Researcher: The target is eukaryotic translation initiation factor 5A.

Target sequence: MADNLDDSHFETGDSGASATYPMQCSALRKNGFVMLKSRPCKIVEMSTSKTGKHGHAKVHLVGIDIFTGKKYEDICPSTHNMDVPHVKREDYQLTDISDDDYLSLMSDNGELREDLKVPDGEVGGTVRAEHAAGKDILCTVLKSCGEEVVIAVKTNTALDK

Starting minibinder: GPLSPEEREALDLMYFRMFLILFNAEEEVLQRVARGEASEEELREASRILDEMVKEYLRASRQ

Here is the predicted structure of the unmutated complex.
């Protein structure tokens, strides 16, 4: 949610929202994001090497897919553009779980969404158990590149304090 | 000796779970900094913790 570049000076014609924006490879930073192998990755290692005279620099990138944990690597010339994904993280209050395992998630604005299922695995088990115990829970939804997944759950006690 | 395929899979899953916990924690601090509710130092510490875990993850993966 940190895209505050500009507001309206793009040319009209094709204004469809893009899942990514371009950034010169030399402007990428460790702990930022980049698309590797068409996956949204957090950059966890970077190194630069020169190959020959006159600064033909290459940047070696290692990223972790933020949805799967797979490790990807790439090498790009420092002056070339890479795509950077928009990455959004939002907490929702869980209000209900449907018979079909859909989550009723309420945003801070009071708006409700019901399009995400209980996630598989440990997070899903925790969501079910704490909801059944009547606890006030927040579900953290990670969104990037058309994927949205509940990645964490916590008891809303931090808000009570 | 080298880890069995089953042992390596379990280790990778453990590191990914830790990655998700620390990634979410770092992003939460970032949002609080943007709202003026946390300091840049808190963000640097959250980032440092994630970085140390990821270094271990990458090191373990290469063996």
């Amino acid at each position: 949610m940190a895209d505050n570049l500009d507001d309206s000076h793009f040319e009209t014609g094709d204004s469809g929202a893009s899942a990514t924006y371009p950034m010169q490879c030399s402007a990428l930073r460790k702990n930022g994001f980049v698309m590797l192998k068409s996956r949204p990755c957090k950059i966890v290692e970077m190194s630069t090497s020169k190959t020959g005279k006159h600064g033909h620099a290459k940047v070696h990138l290692v990223g972790i897919d933020i949805f799967t944990g797979k490790k990807y690597e790439d090498i790009c010339p420092s002056t070339h553009n890479m795509d950077v994904p928009h990455v959004k993280r939002e907490d929702y209050q869980l209000t209900d779980i449907s018979d079909d395992d859909y989550l009723s998630l309420m945003s801070d604005n009071g708006e409700l969404r019901e399009d995400l299922k209980v996630p598989d695995g440990e997070v899903g088990g925790t969501v079910r158990a704490e909801h059944a115990a009547g606890k006030d829970i927040l579900c953290t939804v990670l969104k990037s590149c058309g994927e949205e997944v509940v990645i964490a759950v916590k008891t809303n006690t931090a808000l009570d304090k | 000796g080298p880890l069995s395929p089953e042992e390596r899979e379990a280790l990778d899953l453990m590191y990914f779970r830790m990655f998700l916990i620390l990634f979410n924690a770092e992003e939460e601090v970032l949002q609080r900094v943007a709202r003026g509710e946390a300091s840049e130092e808190e963000l640097r510490e959250a980032s440092r913790i994630l970085d140390e875990m990821v270094k271990e993850y990458l090191r373990a993966s290469r063996q």

Modeller: All structures and binding effects here are inferred by computation, not observed.

Researcher: In the binder, Phe23 touches target Phe33, Lys42 and Leu142, Glu26 pairs with target Lys42, and Leu58 meets target Glu45, Val62 and Lys71. If Phe23→Asp/Glu26→Lys/Leu58→Asn were the only difference, would binding remain the same?

Modeller: No, it is predicted to fall sharply, with no reliable pose. Losing hydrophobic cover and placing a positive charge beside target Lys42 probably both hurt.

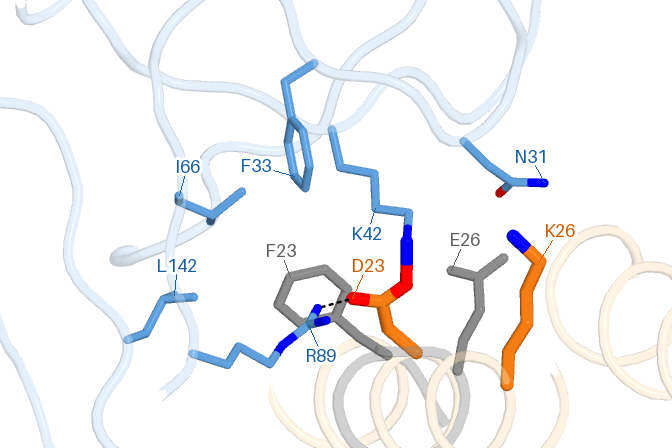
Phe23→Asp/Glu26→Lys near target Phe33, Lys42 and Leu142, with old side chains gray, new ones orange and target residues blue. Only one of the repeated predictions is pictured each time, with dashes for its possible hydrogen bonds; only those that persist from model to model count as bonds in the text.

Researcher: Binder Arg17 and Arg62 pair with target Glu122 and Glu45 respectively, while Phe19 rests on target Lys42 and Ile64. How would Arg17→Asp/Phe19→His/Arg62→Lys fare?

Modeller: Likely far worse than the start, with no dependable placement. Histidine may be too polar for target Ile64, though the charge reversal could contribute.

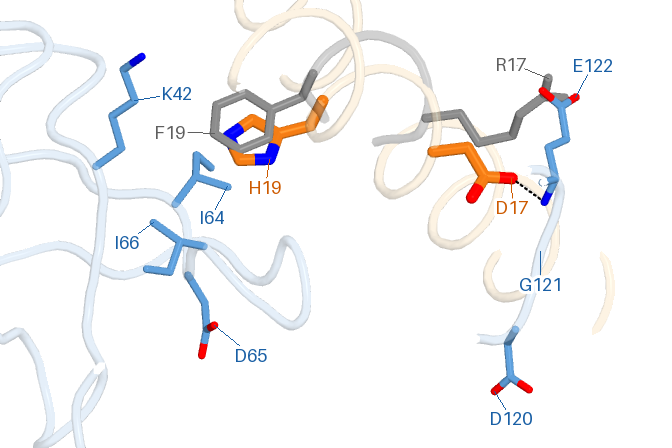
Phe19→His/Arg17→Asp near target Lys42, Ile64 and Glu122.

Researcher: Binder Phe16 covers the target's Phe67–Gly69 loop, Ser47 grazes target Asn31, and Val54 meets target Val44 and Ile64. Would Phe16→Leu/Ser47→Gly/Val54→Phe leave binding unaffected?

Modeller: No, predicted binding drops steeply and the pose is uncertain. Phenylalanine may crowd the valine's site, and glycine may loosen the second helix.

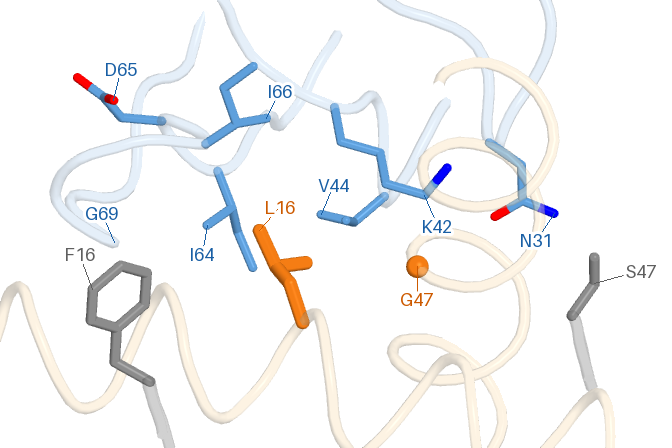
Phe16→Leu/Ser47→Gly overlaid on the parent pose, near target Asn31, Ile66 and Gly69.

Researcher: Binder Arg17 pairs with target Glu122, and Leu50 leans on target Lys42. Is binding worse or better with Arg17→Glu/Leu50→Phe?

Modeller: Better, by prediction, so this becomes the parent sequence. Phe50 reaches target Val44 as well as Lys42, while binder Phe19 and Phe23 gain target Ile66 and Ile151 respectively. The added packing may outweigh Glu17 facing a like charge and Arg62 losing its salt bridge.

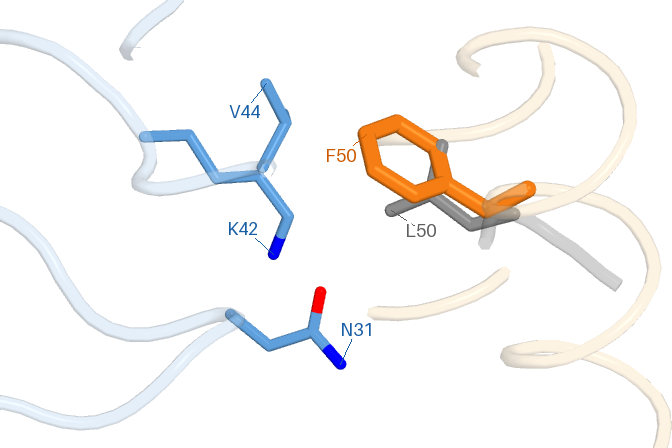
Leu50→Phe near target Asn31, Lys42 and Val44.

Researcher: Binder Phe19 now touches target Ile64 and Ile66, Phe50 target Lys42 and Val44, and Leu58 target Glu45 and Lys71. Should Phe19→Tyr/Phe50→Ile/Leu58→Tyr go into affinity maturation?

Modeller: No, it seems to undermine modelled binding severely, leaving no credible pose. One possible cost is burying the Tyr19 hydroxyl against the target's isoleucines.

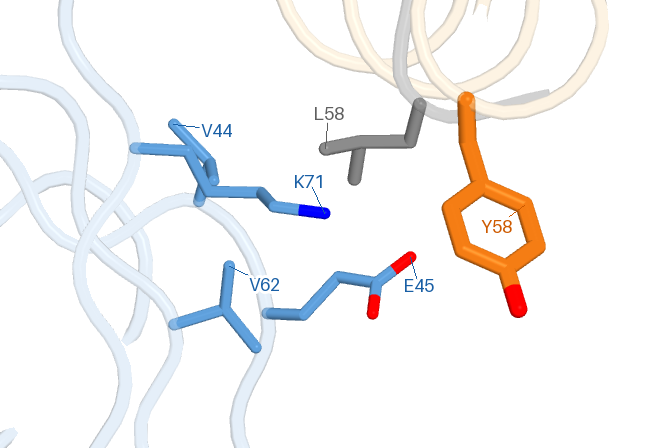
Leu58→Tyr overlaid on the parent pose, near target Glu45, Val62 and Lys71.

Researcher: Binder Phe16 lies along target Ile66–Gly69, Glu17 faces target Glu122, and Leu20 touches target Ile151. With only Phe16→Gln/Glu17→Arg/Leu20→Ile, would binding stay the same?

Modeller: No, it is predicted to increase, making this the parent sequence. The pose shifts: Ile20 takes over target Phe67–Gly69, Gln16 meets target Gly69 and Lys70, and binder Glu27 pairs with target Arg89. Arg17 has no steady partner, so any benefit there may be relief from repulsion.

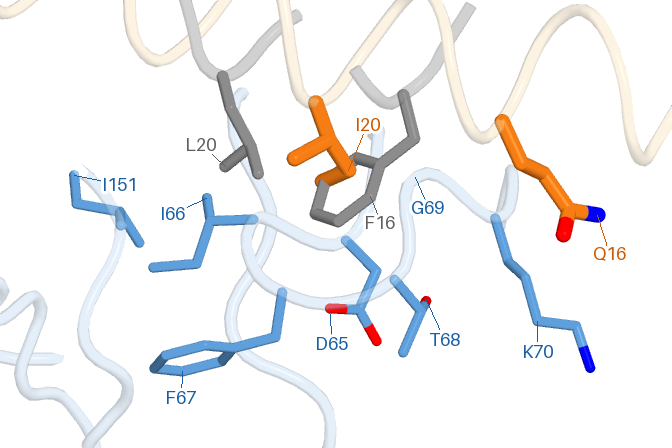
Phe16→Gln/Leu20→Ile near target Phe67, Gly69, Lys70 and Ile151.

Researcher: Binder Asn24 hydrogen-bonds to target Arg89, Glu27 pairs with that arginine, and Phe50 covers target Lys42 and Val44. How would a binder carrying Asn24→Asp/Glu27→Met/Phe50→Leu fare?

Modeller: Likely better, and it becomes the parent sequence. Asp24 takes over the salt bridge, Met27 lies against target Arg89 and Leu142, and Leu50 keeps only target Lys42. Combining charge pairing with nonpolar cover around the arginine may explain the gain, though no change is isolated.

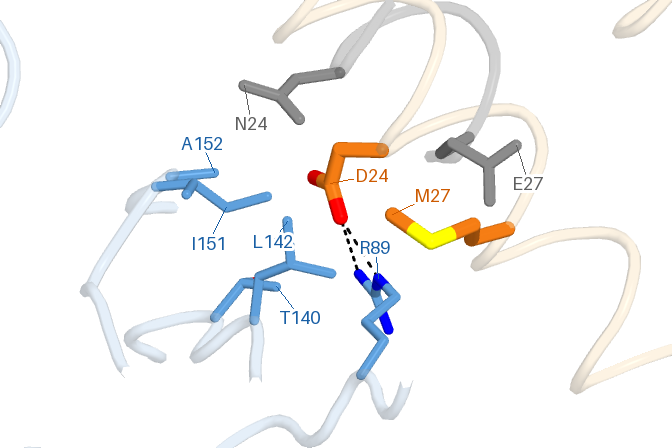
Asn24→Asp/Glu27→Met near target Arg89, Leu142 and Ile151.

Researcher: Besides those Asp24 and Met27 contacts, binder Arg17 skims target Glu122, Val123 and Ile151. Is it true that Arg17→Val/Asp24→Gln/Met27→Gln leaves binding unaffected?

Modeller: Yes, essentially, in the predictions, and the parent sequence stays. The salt bridge goes, but Gln27 hydrogen-bonds to target Arg89 and still touches target Leu142, which may compensate. Val17 makes no lasting contact.

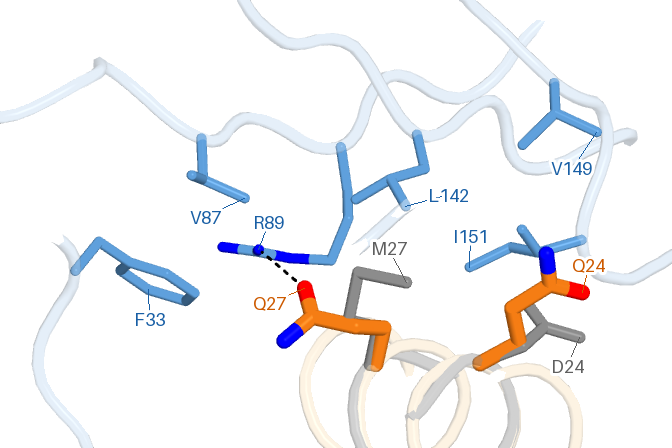
Met27→Gln/Asp24→Gln near target Arg89, Leu142 and Ile151, with the parent overlaid on the new pose.

Researcher: Binder Phe19, Phe23 and Leu50 surround target Lys42, the rings also reaching target Phe33, Ile64, Ile66 and Leu142. Is binding worse or better with Phe19→Asp/Phe23→Leu/Leu50→Lys?

Modeller: Much worse, as computed, with no settled pose. Removing both rings and adding charges probably dismantles the hydrophobic centre.

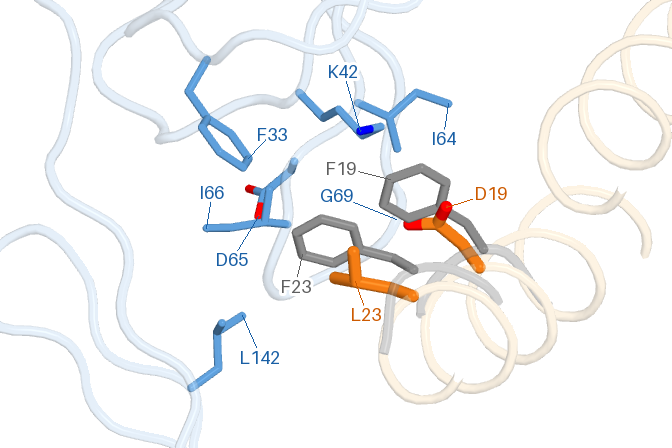
Phe23→Leu/Phe19→Asp overlaid on the parent pose, near target Phe33, Lys42 and Ile64.

Researcher: Binder Gln16 touches target Gly69 and Lys70, and Glu28 rests against target Arg89. Should Gln16→His/Glu28→Gln be carried forward?

Modeller: No, predicted binding weakens. His16 adds hydrogen bonds to the backbone of target Thr68 and Gly69, while binder Ile20 loses that threonine. Gln28 still touches the arginine. The contacts don't clearly explain the decline, though losing a negative charge might.

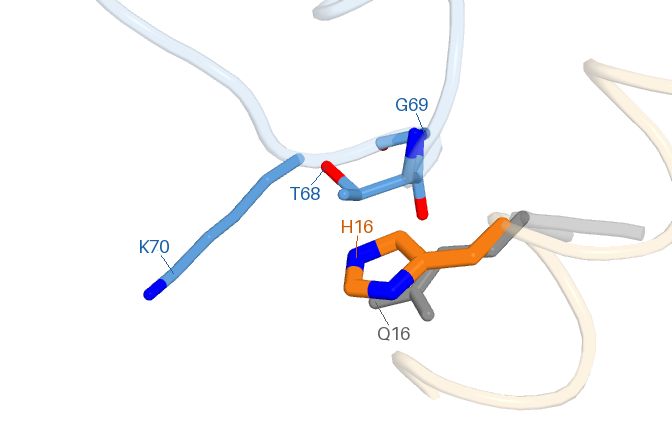
Gln16→His near target Thr68, Gly69 and Lys70.

Researcher: Binder Phe23 sits among target Phe33, Lys42, Ile66 and Leu142. Tyr57 touches target Ile64 and hydrogen-bonds to the target's Gly69 backbone. Would binding remain the same with just Phe23→Tyr/Tyr57→Leu?

Modeller: No, a large decrease is predicted, without a trustworthy pose. Tyr23 may bury a hydroxyl in nonpolar surroundings, and leucine cannot supply the hydrogen bond.

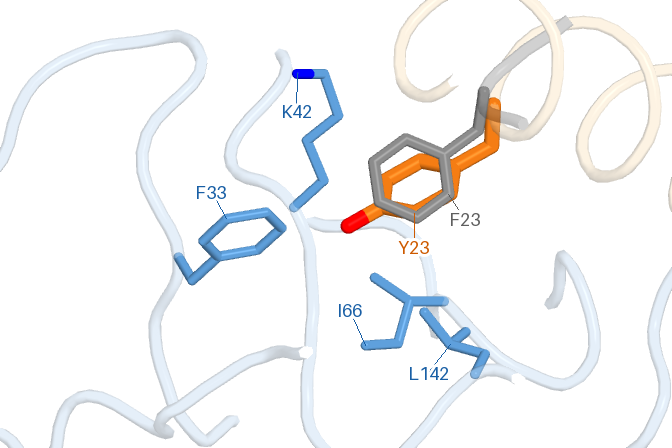
Phe23→Tyr overlaid on the parent pose, near target Phe33, Ile66 and Leu142.

Researcher: Binder Gln16 meets target Gly69 and Lys70, Asp24 target Arg89 and Ile151, and Val54 target Val44 and Ile64. How would Gln16→Met/Asp24→Ala/Val54→Ile compare with the parent sequence?

Modeller: Likely worse. Met16 and Ile54 keep the same neighbours, but Ala24 loses target Arg89 and binder Met27 loses target Leu142. Giving up the salt bridge without a replacement hydrogen bond is a plausible cause.

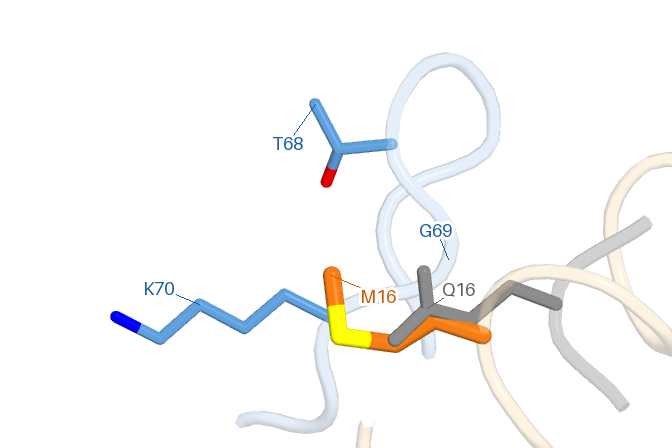
Gln16→Met near target Thr68, Gly69 and Lys70.

Researcher: Binder Arg17 skims target Glu122, Ile20 touches target Phe67, Thr68 and Ile151, and Asp24 pairs with target Arg89. Would Arg17→Phe/Ile20→Trp/Asp24→Gln leave binding unaffected?

Modeller: No, modelled binding drops greatly. Phe17 touches target Glu122, Trp20 hydrogen-bonds to the target's Phe67 backbone, and Gln24 moves to target Thr140 and Ala152. Despite these contacts, the bulky rings may fit poorly, and the salt bridge to target Arg89 is gone.

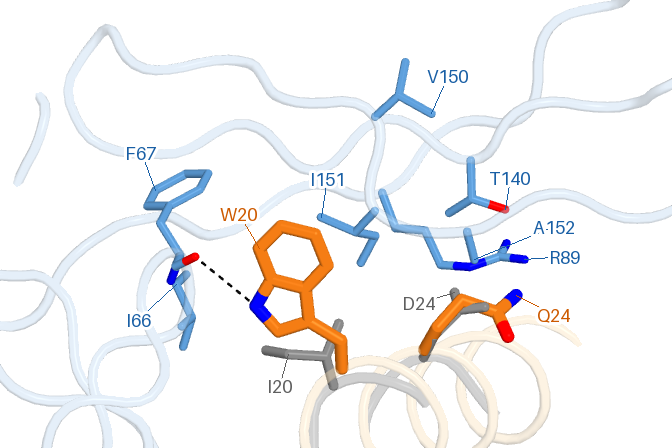
Ile20→Trp/Asp24→Gln near target Phe67, Arg89 and Ile151.

Researcher: Binder Phe19 rests on target Lys42 and Ile64, Gln31 hydrogen-bonds to target Arg89, and Asp51 pairs with target Lys30. Is binding worse or better with Phe19→Tyr/Gln31→Leu/Asp51→Leu?

Modeller: Far worse, by prediction, and no clear pose emerges. The leucines cannot make those polar interactions, and the hydroxyl may again be unwelcome.

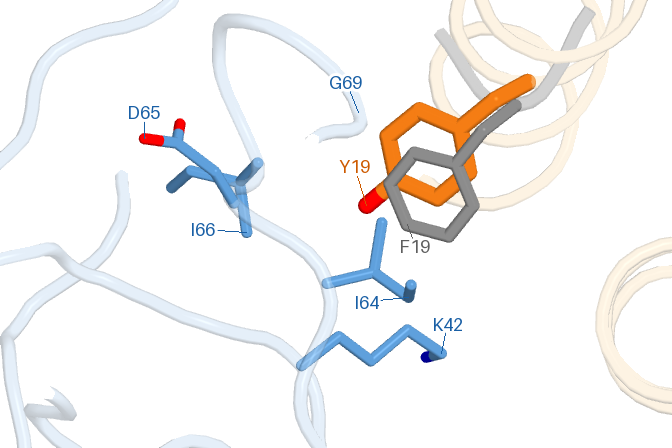
Phe19→Tyr near target Lys42, Ile64 and Ile66.

Researcher: Binder Phe19 and Phe23 cover the target patch around Phe33, Lys42 and Ile64. Does Phe19→Tyr/Phe23→Ile belong in affinity maturation?

Modeller: No, it is expected to weaken binding greatly. Tyr19 trades target Lys42 for Gly69, and Ile23 loses target Phe33, Ile66 and Leu142. Binder Val54 and Tyr57 also leave target Ile64, suggesting that the phenylalanines help seat both helices.

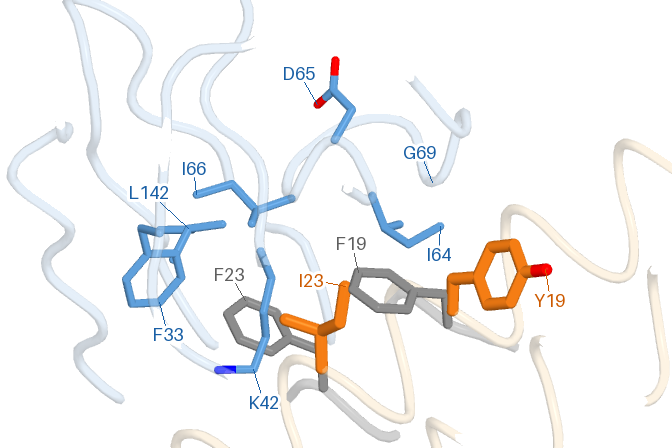
Phe23→Ile/Phe19→Tyr near target Phe33, Lys42 and Ile64.

Researcher: Binder Phe19 and Glu26 both engage target Lys42, and Glu28 touches target Arg89. If only Phe19→Ile/Glu26→Asp/Glu28→Asp differed, would binding hold steady?

Modeller: No, computed binding falls sharply, with the placement unresolved. Isoleucine may not fill the ring's space, and the shorter acids may not reach their partners.

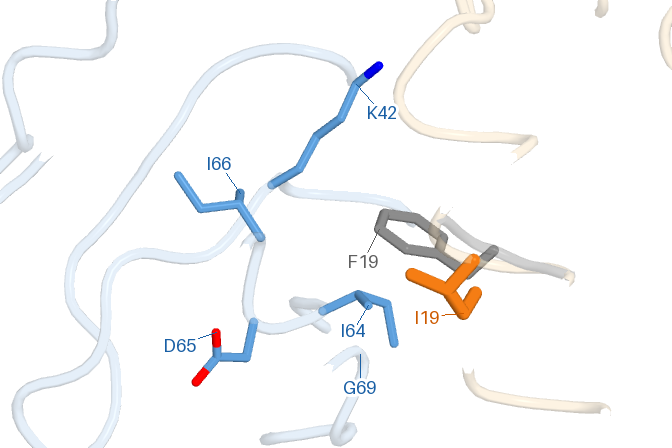
Phe19→Ile near target Lys42, Ile64 and Ile66.

Researcher: Binder Asp24 and Met27 flank target Arg89, and Asp51 pairs with target Lys30. How would Asp24→Gln/Met27→Gln/Asp51→Gln fare?

Modeller: Likely on par with the parent sequence, which is kept. Gln27 hydrogen-bonds to target Arg89 and binder Gln31 to target Asp91, perhaps offsetting the lost charges. Gln51 only brushes target Asn31, so the salt bridge there seems dispensable.

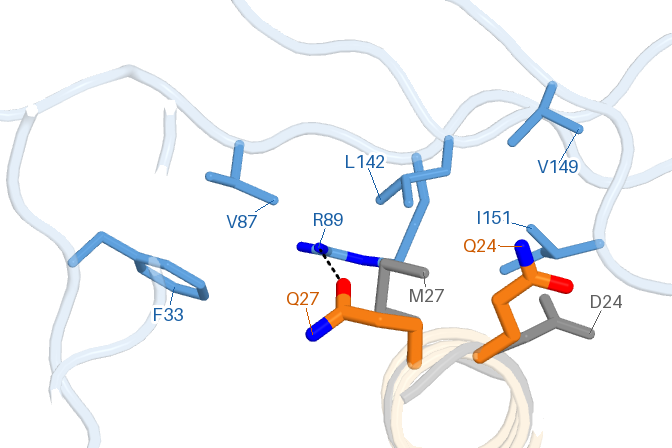
Met27→Gln/Asp24→Gln near target Arg89 and Leu142, with the parent overlaid on the new pose.

Researcher: Binder Phe19 contacts target Lys42 and Ile64, Glu28 meets target Arg89, and Ser61 grazes target Lys71. Is binding unaffected by Phe19→Leu/Glu28→Gln/Ser61→Gln?

Modeller: No, a steep drop is predicted, with no convincing pose. Hydrophobicity alone may not suffice at position 19, although Gln28 also appears in another weaker design.

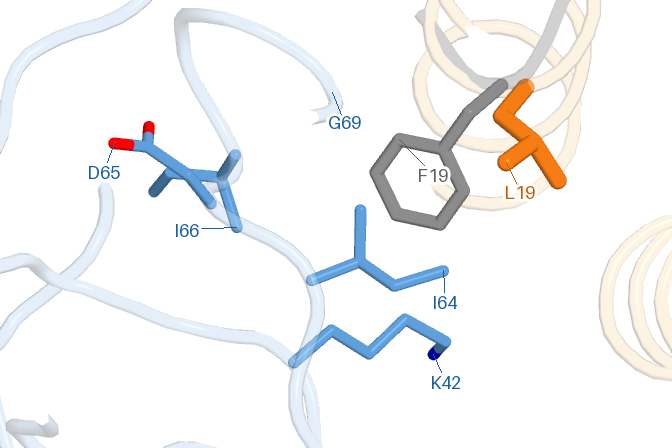
Phe19→Leu overlaid on the parent pose, near target Lys42 and Ile64.

Researcher: Binder Arg17 skims target Glu122, Glu28 touches target Arg89, and Leu50 leans on target Lys42. Is binding worse or better with Arg17→Val/Glu28→Pro/Leu50→Phe?

Modeller: Much worse, as modelled, with no reliable placement. Val17 and Phe50 are tolerated in other designs, so suspicion falls on proline disrupting the first helix.

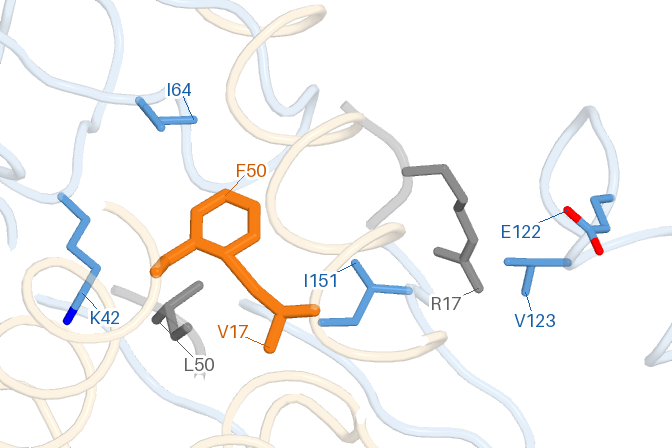
Arg17→Val/Leu50→Phe overlaid on the parent pose, near target Lys42 and Glu122.

Researcher: Which design ranks highest overall?

Modeller: The one differing from the start by Phe16→Gln/Leu20→Ile/Asn24→Asp/Glu27→Met, which is predicted to bind far better.

Its sequence: GPLSPEEREALDLMYQRMFIILFDAEMEVLQRVARGEASEEELREASRILDEMVKEYLRASRQ

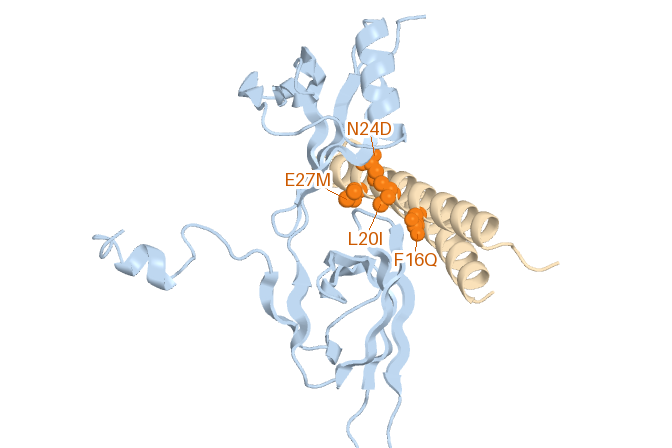
The final complex, with the target pale blue, the binder pale orange and side chains differing from the start as orange spheres.

Researcher: What does this target want from a binder?

Modeller: The predictions favor phenylalanines at binder positions 19 and 23, covering target Phe33, Lys42, Ile64, Ile66 and Leu142. Every design replacing either fares far worse, though always with accompanying changes. They also favor Gln16 and Ile20 along the target's Phe67–Lys70 stretch, and a polar partner for target Arg89: Asp24 beside Met27, or glutamines at both positions.

The best designs also retain binder Glu26 against target Lys42, Glu28 and Gln31 by target Arg89, and hydrophobic Val54, Tyr57 and Leu58 over the target's strands. Positions 17, 50 and 51 seem more flexible. The predictions argue against polar or aliphatic replacements for the central rings, added bulk at 20 or 54, proline within the first helix, and removing the Asp24 salt bridge without compensation.